User: The target is a SUKH-4 family immunity protein from Streptomycetaceae.

Target sequence: MIAVQREGQESGSLWAVHPRTGSGRFVNSSLSAYLRSLLLVAEARPAMVGLDPLAAGTAVAGLQEALVAVDPAVFRSESAWWSVLVEQLWHGLL

Starting nanobody, numbered sequentially: QVQLQESGGGLVQAGGSLRLSCAASGSISSHDLVGWYRQAPGKQREFVAISLFGKESYAGSVKGRFTISRDNAKNTVYLQMNSLEPEDTAVYYCNVNRFGREYWGQGTQVTVSA

Modelled complex:
Amino acid sequence: MIAVQREGQESGSLWAVHPRTGSGRFVNSSLSAYLRSLLLVAEARPAMVGLDPLAAGTAVAGLQEALVAVDPAVFRSESAWWSVLVEQLWHGLL
Amino acid sequence: QVQLQESGGGLVQAGGSLRLSCAASGSISSHDLVGWYRQAPGKQREFVAISLFGKESYAGSVKGRFTISRDNAKNTVYLQMNSLEPEDTAVYYCNVNRFGREYWGQGTQVTVSA
């Protein structure tokens, strides 16, 4: 679930916050980077359907490159929002 | 910049097993697409196995016999090869694809005799 941004360090960063527990996962350095990242995934995902495993893995690696270009902090940890999303995307392509 | 060095190749009889290692000079993360490829004489290099985010996929010809794994703390990728057949004879290459950039090792020879 995507939560409205609240600065954890007053830097304008965006966090996904669990509504019941208040725990957060880093999303992007800014709302602008988040929206651009959503567009990248939306544009890339249709071409990934039906690829063989090597082609699918290569496409996921290319998507990761594009996401890092938008926001170098995007994969700061394995629990970051986009790290989990890309992992889930990859899992669904297998 | 990642440098890759394969080891563990050699001569083995059909039905035997080998374990290949690929040592990386830098850190490897779950975000890196790692893989093994092979090239037999006179043939094009072919995909053997890949791993990304702890999920693996295999070429049909090796599925059930080969297992890719990795130890990110040791910056090492492995290929366990069981039930080897003469058709598995090839030079085996390790590959890391990091955000679209590819790094290759120089390869290790595997020879399976009948």

Advisor: Every structure and outcome here is a computed prediction, with no laboratory measurement behind it.

User: The first step changes the binder's leucine 52 to valine and asparagine 97 to arginine. Gain, loss or neutral?

Advisor: A large predicted loss, with no reliable pose. Leu52, in CDR2, packs against the target's Val60 and Trp90, while Asn97, in CDR3, grazes its Ala61. Valine may be too short or arginine too bulky.

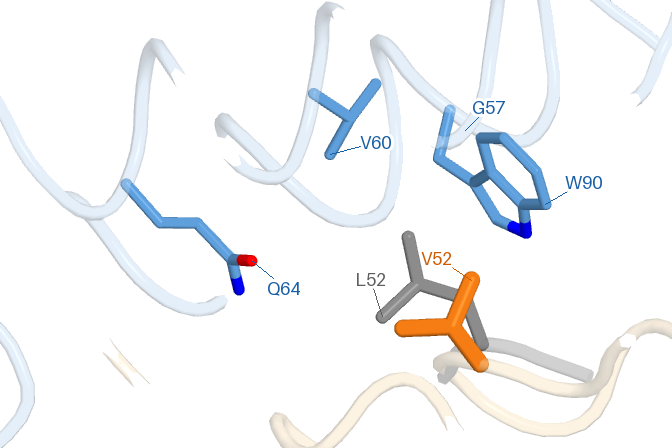
Leucine 52 to valine near Val60 and Trp90, with the old side chain gray, the new orange and target residues blue. Here and below, any dashes link polar atoms that lie close in one sampled model; the text goes by what most predictions agree on, which may be fewer bonds.

User: Good or bad for binding: phenylalanine 53 to lysine with glycine 100 to methionine?

Advisor: Very bad, with no dependable pose predicted. Phe53 lies against the target's Val86, Glu87 and Trp90, a largely hydrophobic patch that may reject lysine. Replacing Gly100, which brushes the target's Ala61 and Glu65, could also strain CDR3.

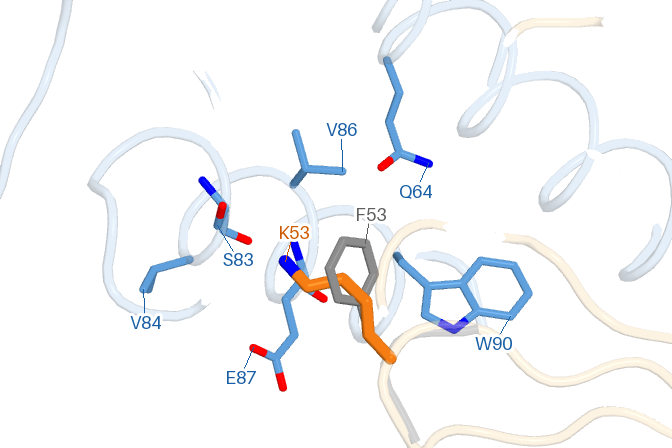
Phenylalanine 53 to lysine, laid onto the earlier pose, near Val86, Glu87 and Trp90.

User: Does phenylalanine 53 to threonine with phenylalanine 99 to tyrosine lose affinity?

Advisor: Yes, predicted affinity falls sharply and the pose becomes uncertain. Threonine may not reach the target's Trp90, while tyrosine adds a hydroxyl where Phe99 meets the target's Gln64, Glu65, Val68 and Phe75. Either could be responsible.

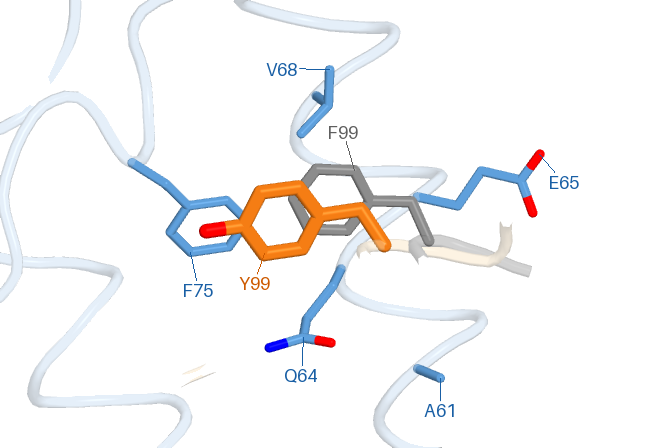
Phenylalanine 99 to tyrosine near Gln64, Glu65, Val68 and Phe75.

User: Would dropping phenylalanine 99 to leucine mean missing a better binder?

Advisor: No, predicted binding is about the same. Leucine keeps the target's Gln64, Glu65 and Val68 but loses Phe75, so the ring seems dispensable. Elsewhere, the binder's His31 gains packing against the target's Ser83, and Ser30 loses its hydrogen bond to the target's Glu78.

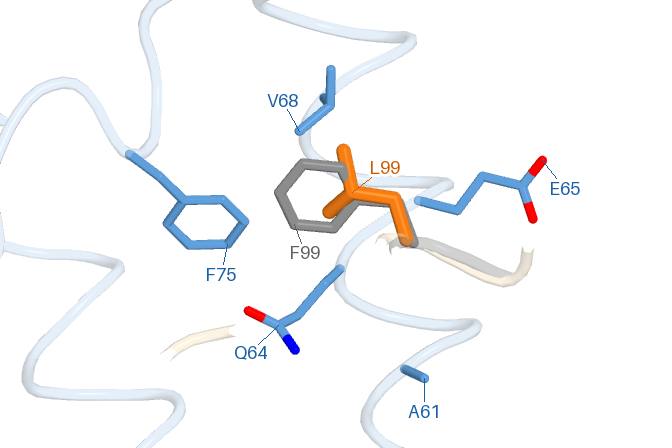
Phenylalanine 99 to leucine near Gln64, Glu65, Val68 and Phe75.

User: How would you label serine 30 to histidine?

Advisor: Neutral, as predicted. This CDR1 position now rests against the target's Glu78 and hydrogen-bonds to its Glu87 instead, apparently an even trade. The starting nanobody remains the best design so far.

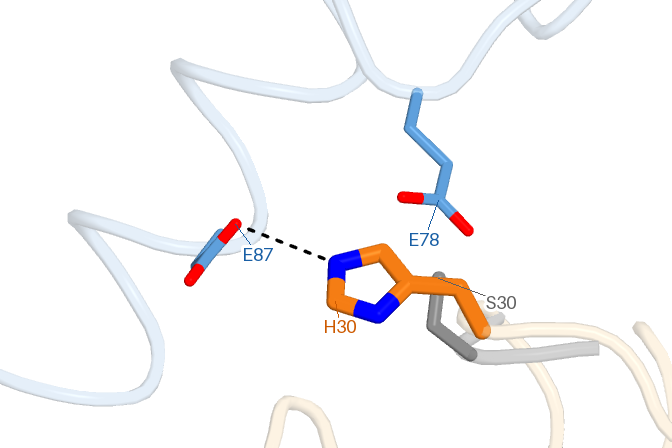
Serine 30 to histidine near Glu78 and Glu87.

User: Good or bad: isoleucine 50 to lysine, leucine 52 to valine and phenylalanine 99 to histidine?

Advisor: Very bad for predicted binding, with no convincing pose. Ile50 covers the target's Leu54, where a charge would probably be unwelcome. But Val52 also features in the first step's loss, and no swap is isolated.

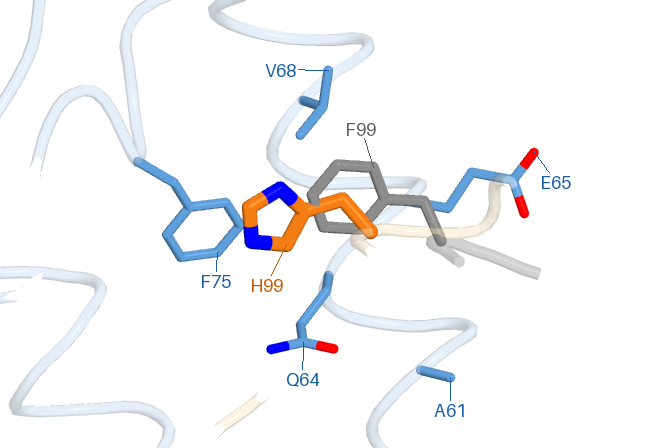
Phenylalanine 99 to histidine near Gln64, Glu65, Val68 and Phe75.

User: Does phenylalanine 99 to proline cost affinity?

Advisor: Yes, the predicted cost is large, and no clear pose emerges. Since leucine is tolerated, losing the aromatic ring is an unlikely cause. Proline may distort CDR3 or fall short of the target's Gln64 and Glu65.

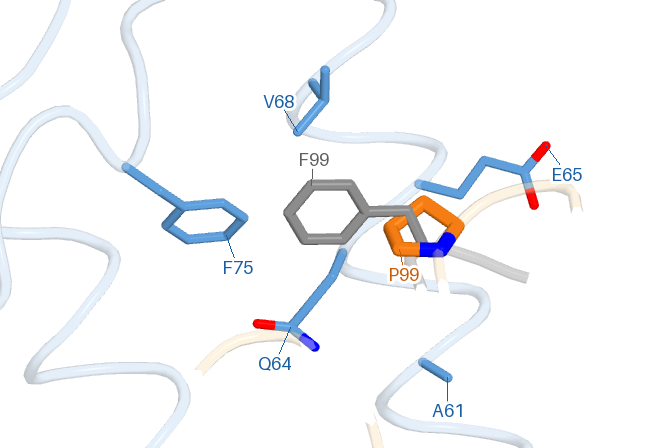
Phenylalanine 99 to proline near Gln64, Glu65 and Val68.

User: I'm tempted to skip histidine 31 to asparagine with phenylalanine 99 to arginine. Would I miss a better binder?

Advisor: Yes, it is predicted to bind better and becomes the best design so far. Asn31 gives up histidine's contacts with the target's Phe75 and Ser83, but keeps the backbone hydrogen bond to its Gln64 and adds another hydrogen bond and packing there. Arg99 lies along the target's Gln64, Glu65 and Phe75, losing Val68. This step cannot divide the credit.

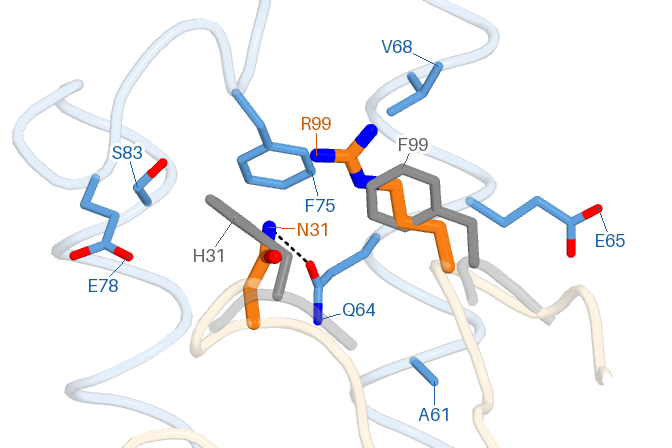
Histidine 31 to asparagine and phenylalanine 99 to arginine near Gln64, Glu65 and Phe75.

User: Gain, loss or neutral for asparagine 97 to proline?

Advisor: A large computed loss, without a settled pose. Asn97 only skims the target's Thr58 and Ala61, so contacts explain little. Proline may disturb the backbone at the base of CDR3.

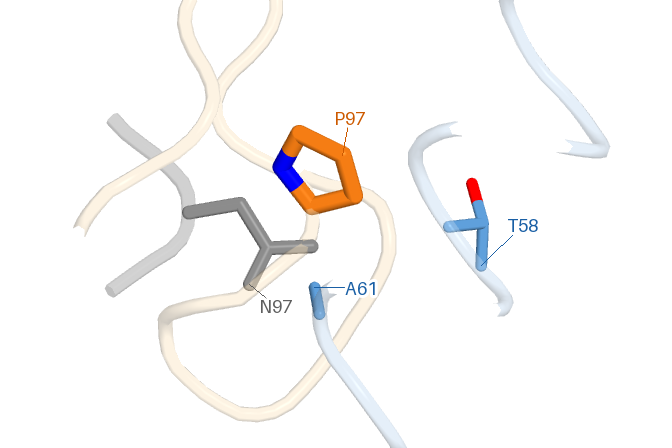
Asparagine 97 to proline near Thr58 and Ala61.

User: Is leucine 33 to alanine good or bad?

Advisor: Very bad, in the prediction, and the pose is no longer reliable. Leu33 sits against the target's Gly57. Glycine has no side chain, so the binder probably has to fill that space, and alanine is too small.

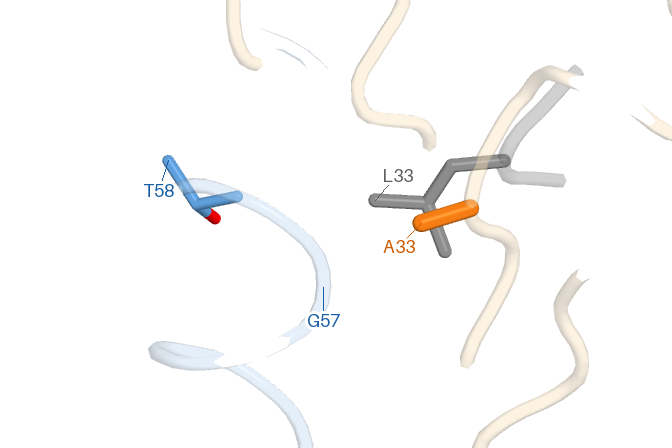
Leucine 33 to alanine near Gly57 and Thr58.

User: Is affinity lost with leucine 52 to isoleucine and phenylalanine 53 to tyrosine?

Advisor: Yes, predicted affinity drops steeply, with no trustworthy pose. Both original residues pack against the target's Trp90, and they make backbone hydrogen bonds to its Trp90 and His91, respectively. A shifted branch or an added hydroxyl could upset that fit.

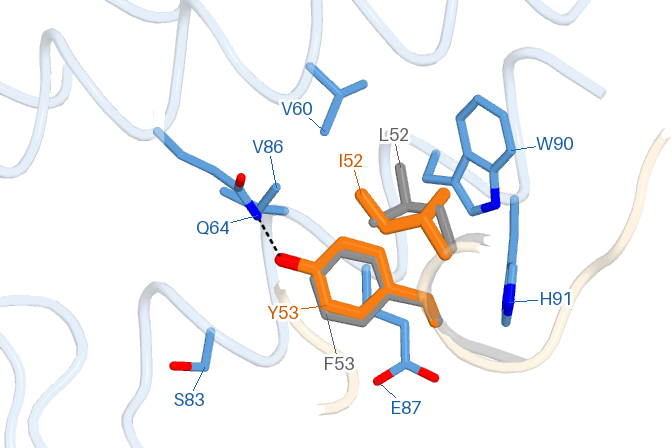
Leucine 52 to isoleucine and phenylalanine 53 to tyrosine near Val60, Trp90 and His91.

User: Would leaving out leucine 52 to methionine forfeit a better binder?

Advisor: Yes, predicted binding improves, making this the best design so far. Met52 keeps the packing against the target's Val60 and Trp90 and the backbone hydrogen bond, so the contacts don't explain the gain. Its flexible, unbranched chain may simply fit better.

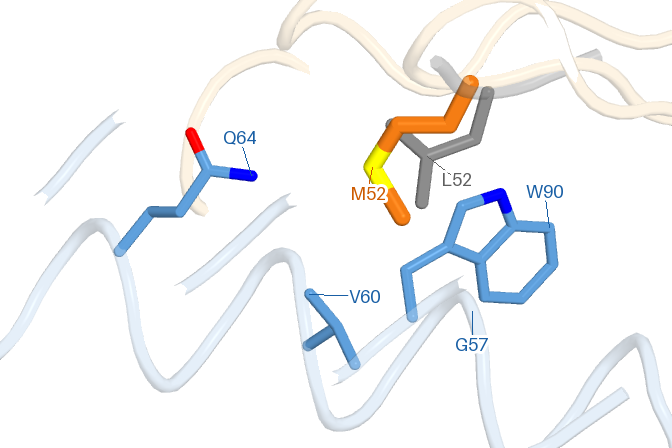
Leucine 52 to methionine near Val60 and Trp90.

User: Which label fits lysine 55 to leucine?

Advisor: A predicted loss. Both side chains touch the target's His91 and Leu94, so the contacts leave the reason open. Lysine's reach or charge may suit this part of CDR2.

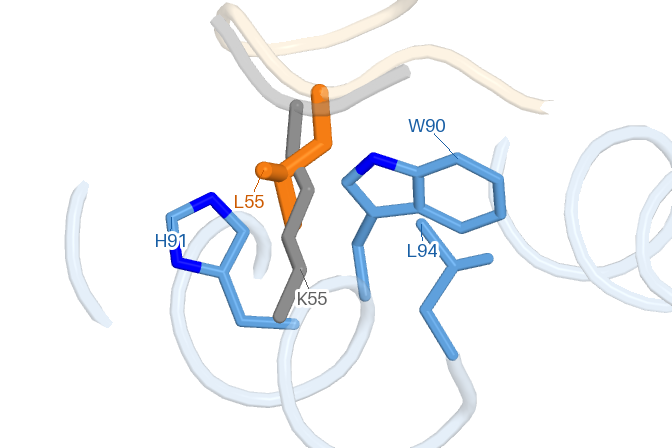
Lysine 55 to leucine near His91 and Leu94.

User: Good or bad: arginine 99 to leucine?

Advisor: Neither, by prediction, so arginine stays. Here it touches the target's Gln64 and Glu65, and leucine adds Val68 and Phe75 without benefit. Charge seems unnecessary, which hints that Asn31 drives the earlier paired gain.

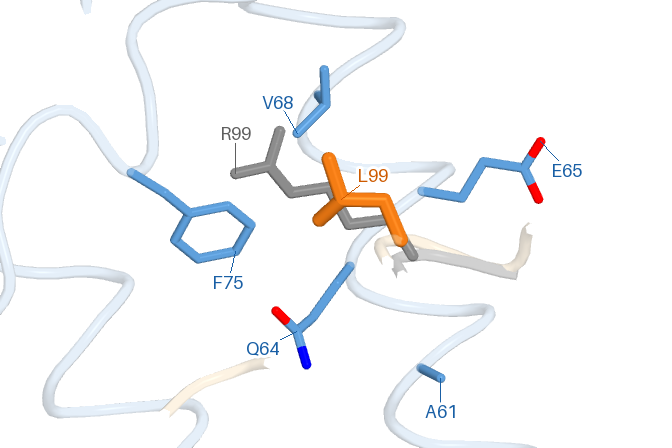
Arginine 99 to leucine near Gln64, Glu65, Val68 and Phe75.

User: Does combining serine 29 to threonine, serine 30 to arginine and phenylalanine 53 to methionine lose affinity?

Advisor: No, it gains predicted affinity, and all three swaps carry forward. Where Ser30 only brushes the target's Glu78, Arg30 packs against it and forms a salt bridge with its Glu87. Met53 keeps phenylalanine's contacts and adds the target's Gln64. Position 29 makes no steady contact either way. The individual contributions are unresolved.

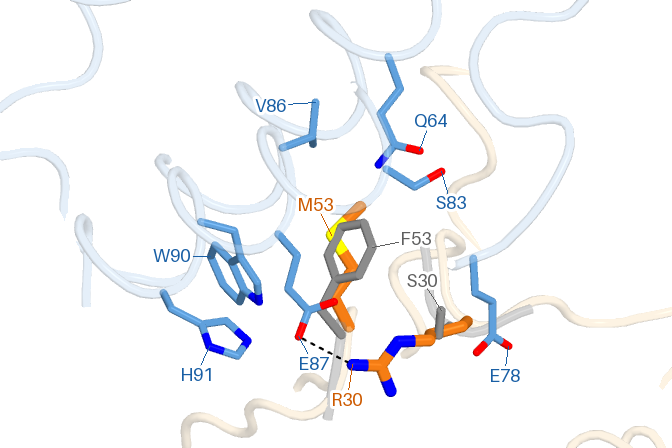
Serine 30 to arginine and phenylalanine 53 to methionine near Gln64, Glu78, Glu87 and Trp90.

User: If I drop arginine 30 to asparagine, do I miss a better binder?

Advisor: No, predicted binding declines. Asparagine loses the salt bridge to the target's Glu87 and hardly reaches its Glu78. This suggests that arginine's length and charge contribute to the preceding gain.

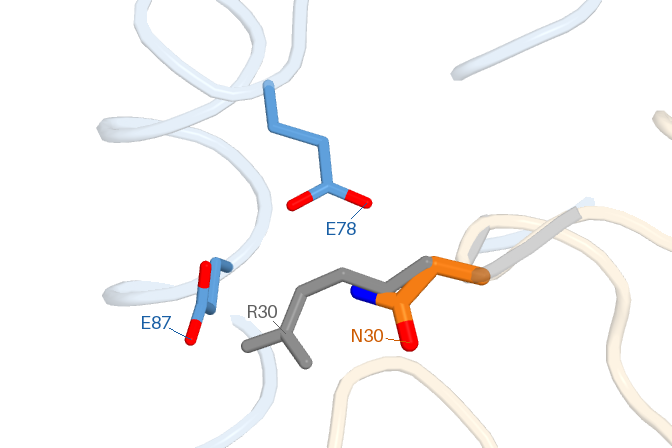
Arginine 30 to asparagine near Glu78 and Glu87.

User: Gain, loss or neutral for methionine 52 to tryptophan?

Advisor: A large predicted loss, leaving no credible pose. Met52 nestles among the target's Gly57, Val60 and Trp90, a space probably too tight for a rigid double ring.

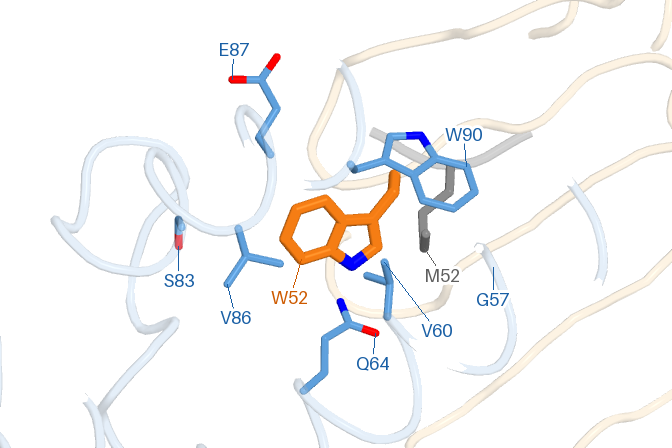
Methionine 52 to tryptophan near Gly57, Val60 and Trp90.

User: And methionine 52 to isoleucine, good or bad?

Advisor: Very bad for modelled binding, again without a firm pose. Leucine fits here, so size is an unlikely cause. Isoleucine branches next to the backbone, as valine does, and may disrupt the packing and backbone hydrogen bond with the target's Trp90. That could also account for the earlier losses involving either residue.

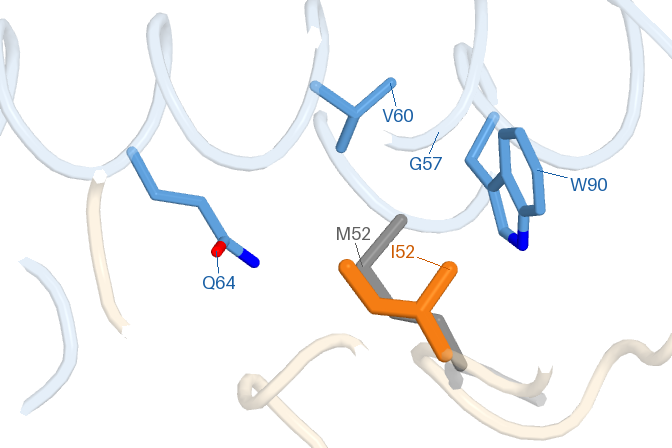
Methionine 52 to isoleucine near Gly57, Val60 and Trp90.

User: Which design is best overall?

Advisor: The one carrying Thr29, Arg30, Asn31, Met52, Met53 and Arg99. It is predicted to bind far better than the start, with a confidently modelled interface.

Final sequence: QVQLQESGGGLVQAGGSLRLSCAASGSITRNDLVGWYRQAPGKQREFVAISMMGKESYAGSVKGRFTISRDNAKNTVYLQMNSLEPEDTAVYYCNVNRRGREYWGQGTQVTVSA

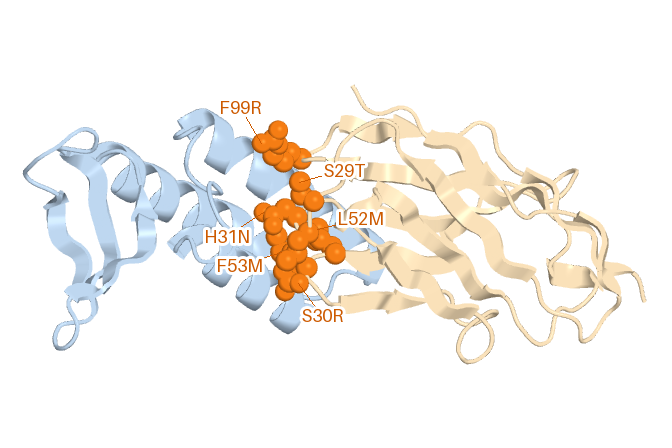
The final complex, target pale blue and binder pale orange, with side chains that differ from the start as orange spheres.

User: What does this target want from a binder?

Advisor: The predictions favor flexible hydrophobic side chains against the target's Val60, Val86 and Trp90. Methionine does best at binder position 52 and fits at 53, with backbone hydrogen bonds to the target's Trp90 and His91. The binder's Leu33 covers the target's Gly57, while its Tyr37, Phe47 and Ile50 gather around the target's Leu54, though those three are never varied alone.

Among polar contacts, the predictions favor a long, positive side chain at 30 for the target's Glu78 and Glu87, probably asparagine at 31 for its Gln64, and lysine over leucine at 55. Position 99 accepts phenylalanine, leucine or arginine.

They disfavor tryptophan or branching next to the backbone at 52, alanine at 33, and proline at 97 or 99. Lysine at 50, and lysine, threonine or tyrosine at 53, are only suspects, because each comes with other swaps.